Engineer: The target is the flagellar protein FlbD from Eubacteriales: MIFLTKLDGKEFLLNELMIESVTETPDTVITLSNGHTYIVRESMKELQNKILEYNRRRRRFGRKAAADGQEPLT

The starting nanobody, numbered sequentially along its chain, is: DVQLVESGGGLVQAGGSLRVSCAASGRTSSLYQMGWFRQAPGKEREFVAAIGLGMEMTYYADSVKGRFTISRDSAKNTVYLQMNSLKPEDTAVYYCAAAKKFYFRSVLRPGNYDYWGQGTQVTVSS

Predicted complex (target, then binder):
């Protein structure tokens, strides 16, 4: 889970594993696998940093990375 | 618009290494993902690897994990596929592809890619 900020300034938690696609034109638009869409204040670079830091923390605690392409969907 | 040009294909012995490149030109600021697909004779085109351009995350097909590495030179809008420990089964035409969105799970779907190169032949001899 990562904290993100909607355009109105309200924070919310997002499960990064649910993210399907991202664009930045110029606002960052996140589309989830369930079809829901969020427009957030974070840049793609900030989003990347949040996802990478979360994944690094999970690896340090021994979380097994899914090697198969469907978990997490690779 | 966007043009993709592959280079670096050729003939290599099994167990050898080869590096292929894909240079993107034109309206490249609209691209958020680049990747590699391959097609062997009589087979369907299959996903090999991908890398995000706005998000530097990498994805690999299970058949190439640990042997292939995708990387990017952001200054040149160029992606590379370093192929190590090559096997005859890796023989294929390798296609570069690029997308206007960064995809997580559906990165393996050819239909999500907006631009394609003409391909470069990689042949691995036993």
């Amino acid at each position: 889970m990562i904290f993100l900020t909607k355009l109105d300034g309200k924070e919310f938690l997002l499960n990064e594993l649910m993210i399907e696609s991202v664009t930045e034109t110029p606002d960052t638009v996140i589309t989830l696998s369930n079809g829901h869409t969020y427009i957030v204040r974070e840049s793609m670079k900030e989003l990347q940093n949040k996802i990478l830091e979360y994944n690094r923390r999970r690896r340090r605690f021994g979380r097994k990375a899914a090697a198969d392409g469907q978990e997490p969907l690779t | 618009d966007v043009q993709l040009v592959e280079s670096g294909g050729g003939l290599v012995q099994a167990g050898g290494s080869l590096r292929v490149s894909c240079a993107a030109s034109g309206r490249t600021s609209s691209l958020y993902q680049m990747g590699w697909f391959r097609q062997a004779p009589g087979k369907e085109r299959e996903f090999v690897a991908a890398i995000g351009l706005g998000m530097e995350m990498t994805y690999y097909a299970d058949s190439v994990k640990g042997r292939f590495t995708i990387s990017r030179d952001s200054a040149k809008n160029t992606v590379y596929l370093q192929m190590n420990s090559l096997k005859p089964e890796d023989t294929a035409v390798y296609y570069c592809a690029a997308a206007k969105k960064f995809y997580f799970r559906s990165v393996l779907r050819p239909g999500n890619y907006d631009y394609w190169g003409q391909g470069t032949q990689v042949t691995v001899s036993s």

Analyst: Every structure and binding outcome here is a computer prediction, not a measurement.

Engineer: If we swap the binder's Phe104 to Ser, should we expect an improvement?

Analyst: No, expect a decline. In CDR3, Phe104 lies against the target's Ile19, Glu20, Val22 and Ile51, and forms a backbone hydrogen bond with Glu20. The serine variant has no reliable pose, probably because a small polar side chain cannot cover that largely hydrophobic patch.

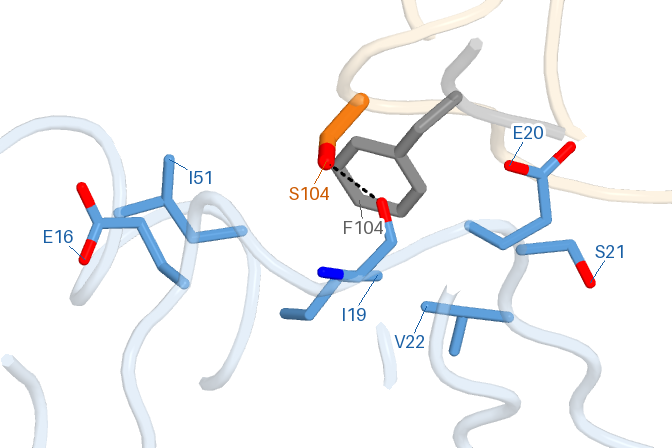
Phe104 to Ser near Ile19, Val22 and Ile51, with the old side chain gray, the new one orange and target residues blue. Dashes in these pictures mark polar contacts in a single prediction; the text counts only contacts that most of the models share.

Engineer: How would you characterise the impact of Glu56 to Pro with Tyr103 to His?

Analyst: The bound state is predicted to be destabilised, and its pose becomes uncertain. Glu56, in CDR2, hydrogen-bonds through its backbone to the target's Gln48, while Tyr103 rests on the target's Ser21. Proline restricts the backbone and lacks an amide hydrogen, but either swap could be responsible.

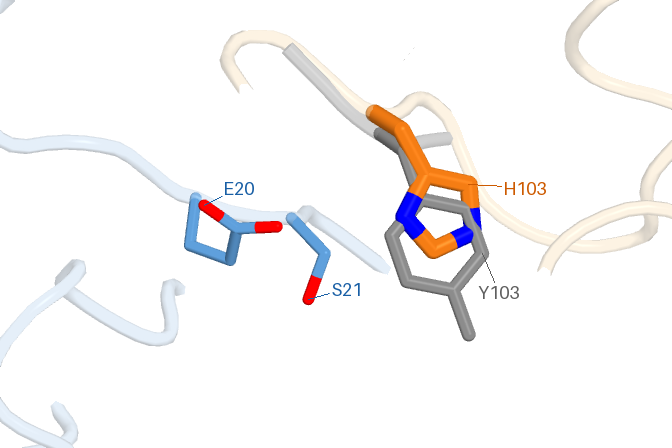
Tyr103 to His beside the target's Glu20 and Ser21.

Engineer: Is binding better after Arg105 to Gly and Val107 to Gly?

Analyst: Not better; it is predicted to be about unchanged, so neither swap stays. Arg105's hydrogen bonds to the backbone of the target's Leu17 and Ile19 disappear, while position 107 goes from no lasting contact to grazing Glu20. The pose shifts, and the binder's Arg109 gains a salt bridge with Glu20, which may compensate.

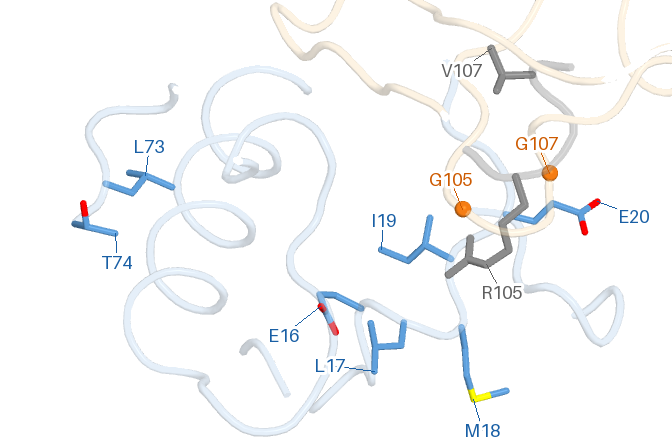
Arg105 to Gly and Val107 to Gly near the target's Leu17, Met18, Ile19 and Glu20.

Engineer: Say whether Gly54 to Asp hurts or helps.

Analyst: Neither, by prediction, so glycine stays. In CDR2, Gly54 only brushes the target's Met44, Lys45 and Gln48. Aspartate settles against Met44 in a shifted pose but brings its negative charge near the target's Glu24. Contact and repulsion may cancel.

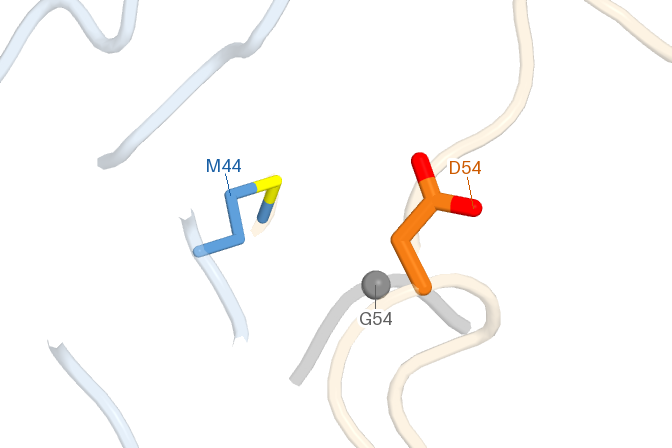
Gly54 to Asp beside the target's Met44.

Engineer: Briefly: Met55 to Pro plus Leu108 to Val, and binding?

Analyst: The pair is predicted to impair it, leaving no dependable pose. Met55 nestles among the target's Val22, Met44, Leu47 and Gln48, whereas Leu108 has no lasting contact. Losing methionine's long, flexible side chain is the likelier cause, though this round cannot separate them.

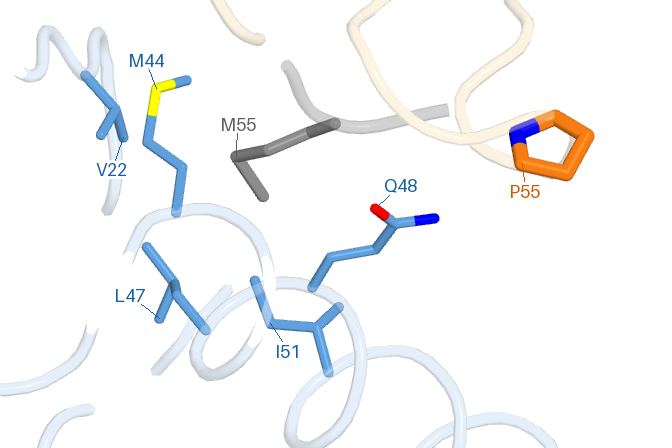
Met55 to Pro, laid onto the earlier design's pose, near the target's Val22, Met44, Leu47 and Gln48.

Engineer: With Tyr32 to Val, should we expect the binder to improve?

Analyst: No, a decline is expected. Tyr32, in CDR1, touches the target's Met44 and hydrogen-bonds to the backbone of Glu24. The valine variant cannot be placed with confidence; perhaps this short, branched side chain does not reach far enough toward Met44.

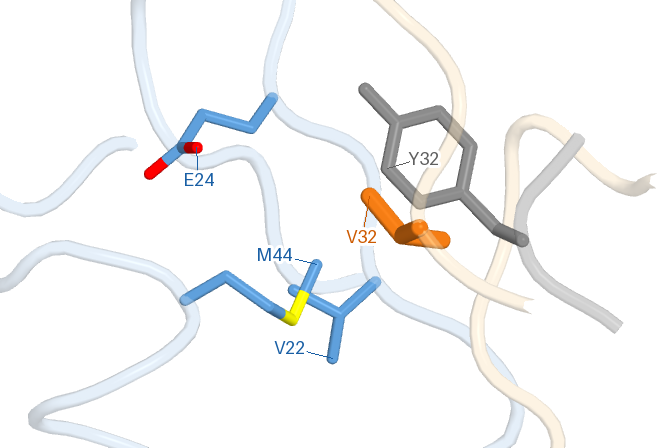
Tyr32 to Val near the target's Val22, Glu24 and Met44.

Engineer: What do Phe102 to Thr and Ser106 to Arg do to the bound state?

Analyst: They are predicted to destabilise it. Phe102 pairs its backbone with the target's Val22, and Ser106 hydrogen-bonds to the target's Glu20. Threonine could in principle keep the pairing and arginine could suit glutamate, yet no clear pose emerges, and the cause is unresolved. The starting nanobody remains the best design so far.

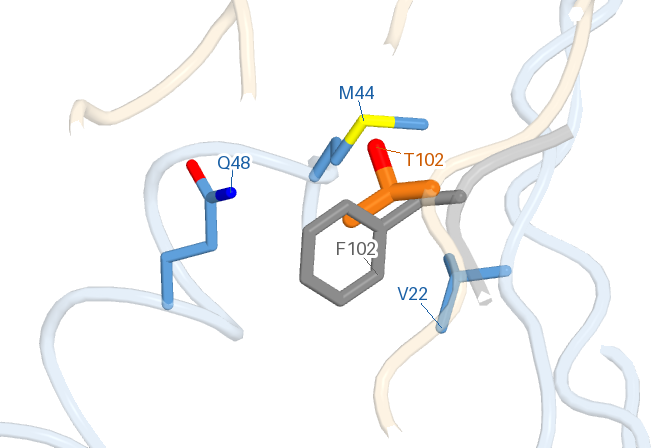
Phe102 to Thr near the target's Val22, Met44 and Gln48.

Engineer: Is binding better after Met57 to Phe, or not?

Analyst: Better, yes, in the prediction. Met57, in CDR2, only skims the target's Ile51. Phenylalanine lies against Gln48, Ile51 and Leu52 on the target's helix and reaches Pro72 and Leu73 in its tail. The broad ring plausibly buries more hydrophobic surface. This becomes the best design so far.

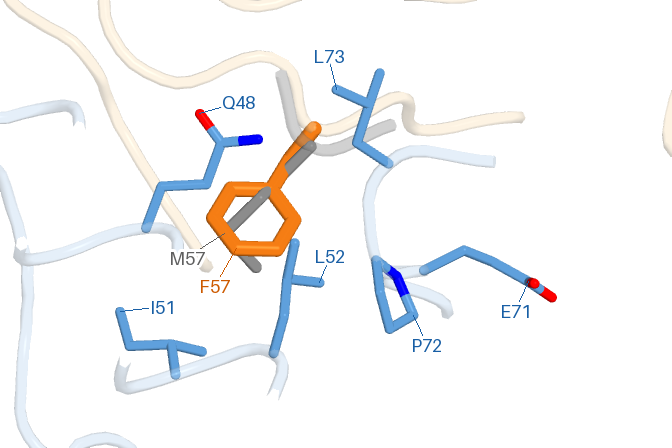
Met57 to Phe among the target's Gln48, Ile51, Leu52, Pro72 and Leu73.

Engineer: Does Phe57 to Ile with Ser106 to Phe hurt or help?

Analyst: It hurts predicted binding badly, and no trustworthy pose remains. Isoleucine replaces the ring covering the target's Ile51 and Leu52, while phenylalanine cannot make Ser106's hydrogen bond to the target's Glu20. Either change could contribute.

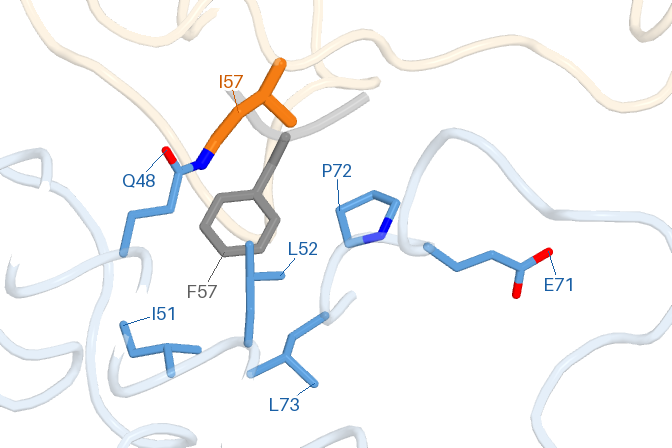
Phe57 to Ile near the target's Gln48, Ile51 and Leu52.

Engineer: Briefly: Phe57 to Leu and Tyr103 to Phe?

Analyst: They severely impair predicted binding, again without a settled pose. Position 103, which touches the target's Ser21, loses only a hydroxyl, while position 57 loses its ring. With the previous round, this suggests that aliphatic side chains cover the helix less well, although neither round isolates that swap. Phe57 stays.

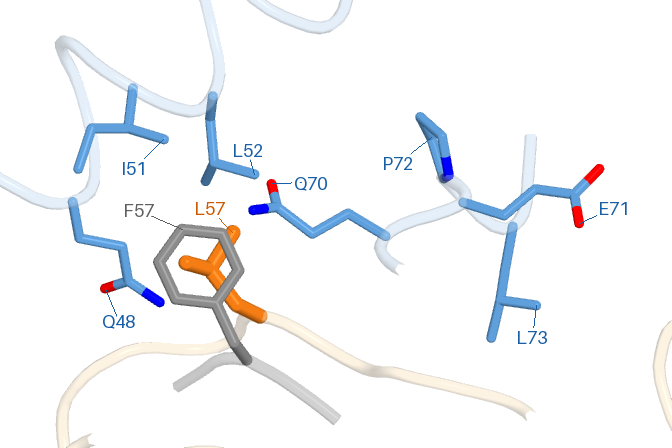
Phe57 to Leu near the target's Gln48, Ile51, Leu52 and Leu73.

Engineer: If we introduce Tyr32 to Leu, should we expect an improvement?

Analyst: Yes, improvement is expected, and we keep it. Leucine gives up tyrosine's contacts with the target's Glu24 but holds Met44 and adds Thr23. The binder's Phe102 now meets Met44 too. The hydrogen bond therefore looks dispensable, and leucine may supply hydrophobic reach that valine lacks.

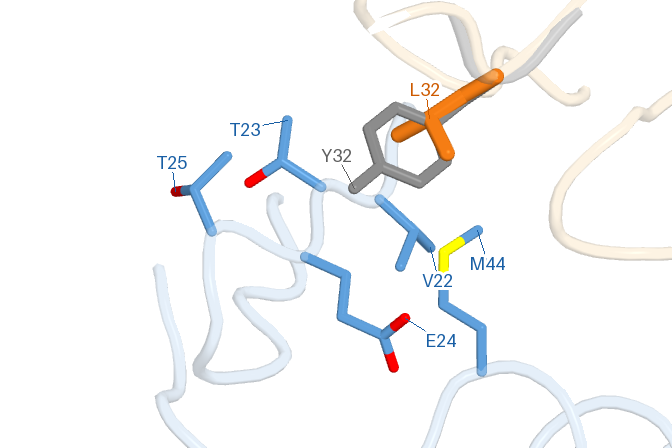
Tyr32 to Leu near the target's Thr23, Glu24 and Met44.

Engineer: How would you characterise the impact of Tyr113 to Phe?

Analyst: The modelled bound state is stabilised, so the swap carries forward. Neither residue at this CDR3 position steadily touches the target. Elsewhere, the binder's Phe104 and Val107 gain contact with the target's Glu20, while Ser106 loses its hydrogen bond there and Phe102 leaves Met44. These contacts do not clearly explain the gain.

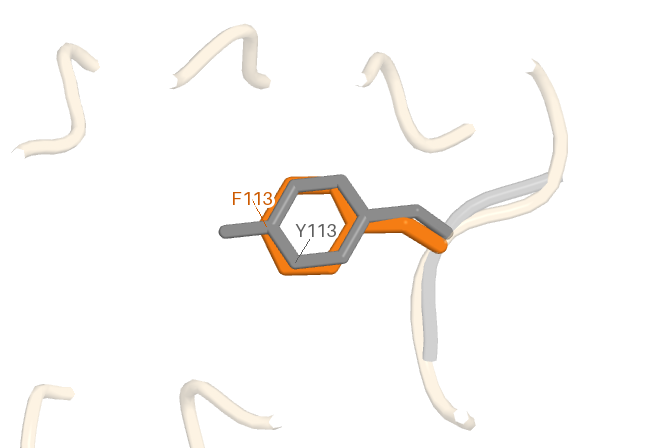
Tyr113 to Phe, with no target residue close enough to be drawn.

Engineer: Is binding better after Gly54 to Leu and Glu56 to Thr?

Analyst: Yes, it is predicted to be better. Leucine rests on the target's Met44, which glycine only grazes, and it does so without aspartate's charge. Threonine keeps the backbone hydrogen bond to the target's Gln48 and adds one through its side chain. Either may help, and both join the best design so far.

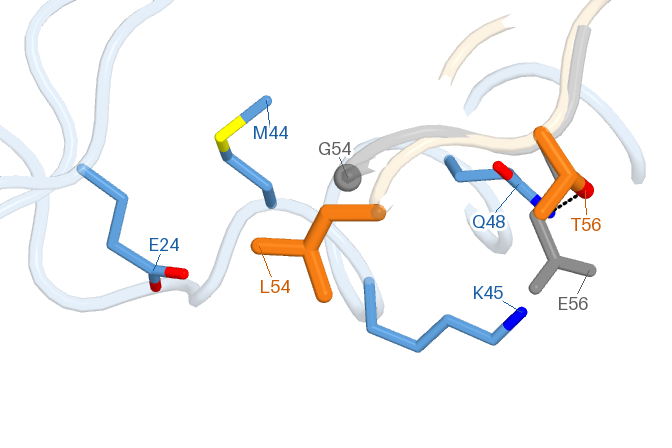
Gly54 to Leu and Glu56 to Thr near the target's Met44, Lys45 and Gln48.

Engineer: Say whether Leu54 to Phe with Phe102 to Trp hurts or helps.

Analyst: The pair greatly hurts predicted binding and is dropped. Position 54 loses the target's Met44 and merely brushes Gln48. Tryptophan keeps the backbone bond to the target's Val22 and leans against that residue, but the binder's Phe104 loses the target's Ile51. Together, the larger side chains may crowd the site.

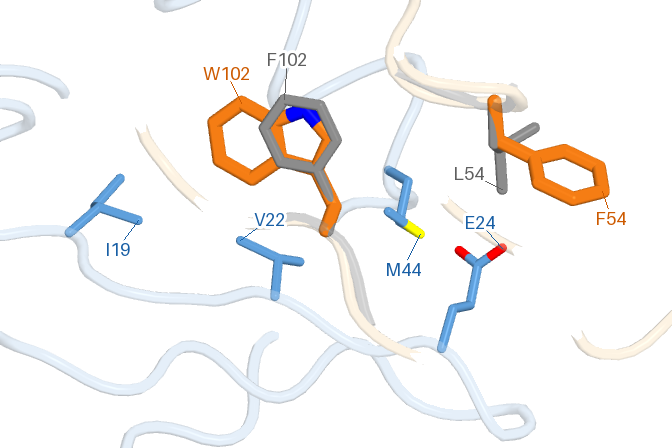
Phe102 to Trp and Leu54 to Phe near the target's Ile19, Val22, Glu24 and Met44.

Engineer: Briefly: Leu54 to Ile plus Phe104 to Tyr, and binding?

Analyst: They are predicted to improve it, and both stay. Isoleucine preserves the contact with the target's Met44. Tyrosine retains Ile19, Ile51 and the backbone bond to Glu20, and adds a hydrogen bond to the target's Glu16. The pose shifts: the binder's Phe102 regains Met44, and Arg105 touches Leu17 and pairs backbones with Ile19. The new hydroxyl is a plausible contributor, but the swaps share the result.

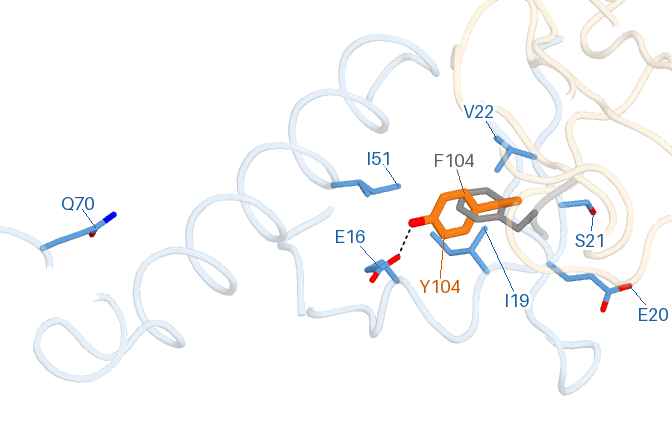
Phe104 to Tyr near the target's Glu16, Ile19, Glu20 and Ile51.

Engineer: If we introduce Tyr104 to Leu, should we expect the binder to improve?

Analyst: No, expect a steep decline, so tyrosine stays. Leucine keeps the target's Ile19 and the backbone bond to Glu20, and touches Leu73, but loses Glu16 and Ile51. The binder's Arg105 also loses its backbone pairing with Ile19. Hydrophobicity alone seems insufficient; an aromatic ring probably spans this patch better.

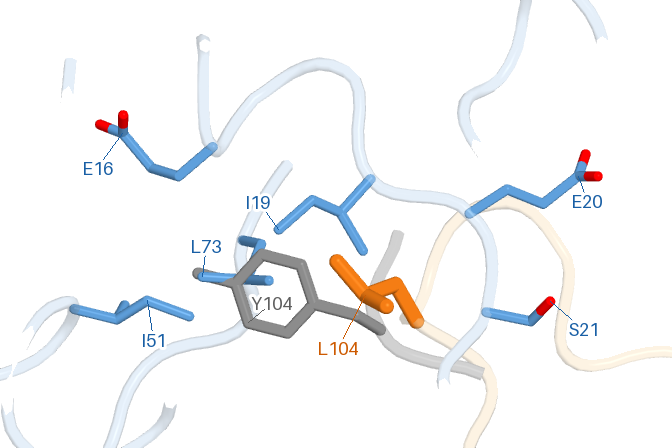
Tyr104 to Leu near the target's Glu16, Ile19, Ile51 and Leu73.

Engineer: Which design is best overall?

Analyst: The one carrying Tyr32 to Leu, Gly54 to Ile, Glu56 to Thr, Met57 to Phe, Phe104 to Tyr and Tyr113 to Phe. It has a confidently modelled interface and far better predicted binding than the start: DVQLVESGGGLVQAGGSLRVSCAASGRTSSLLQMGWFRQAPGKEREFVAAIGLIMTFTYYADSVKGRFTISRDSAKNTVYLQMNSLKPEDTAVYYCAAAKKFYYRSVLRPGNFDYWGQGTQVTVSS

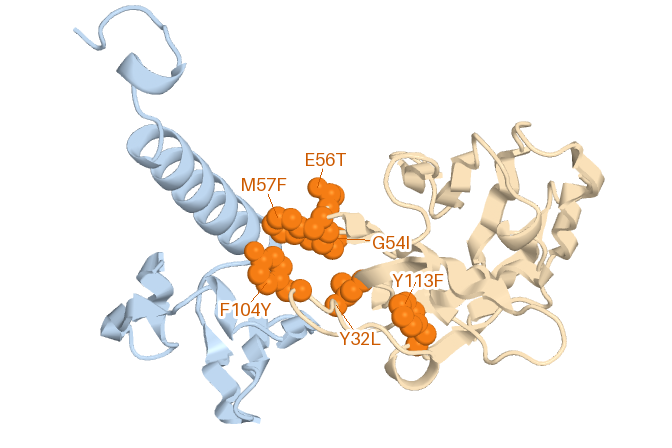
The final complex, with the target pale blue, the binder pale orange and side chains that differ from the start as orange spheres.

Engineer: What does this target want from a binder?

Analyst: The predictions favor backbone pairing along its strand edge and hydrophobic cover for the neighbouring helix. Binder positions 102, 104 and 105 pair with the target's Val22, Glu20 and Ile19. Position 104 favors an aromatic ring reaching Ile51, with tyrosine also bonding to Glu16. Arg105 forms a salt bridge with Glu16 in the final design, though an earlier design tolerates its loss.

Around the target's Met44, the predictions favor aliphatic side chains at binder positions 32 and 54, alongside Met55 and Phe102. The binder's Thr56 offers Gln48 a hydrogen bond, and Phe57 covers Ile51 and Leu52. Phe113 is favored without direct contact.

They argue against serine or leucine at 104 and valine at 32. On the weaker evidence of paired swaps, they also disfavor proline at 55 or 56, aliphatic replacements for Phe57, and enlarging 54 and 102 together to phenylalanine and tryptophan.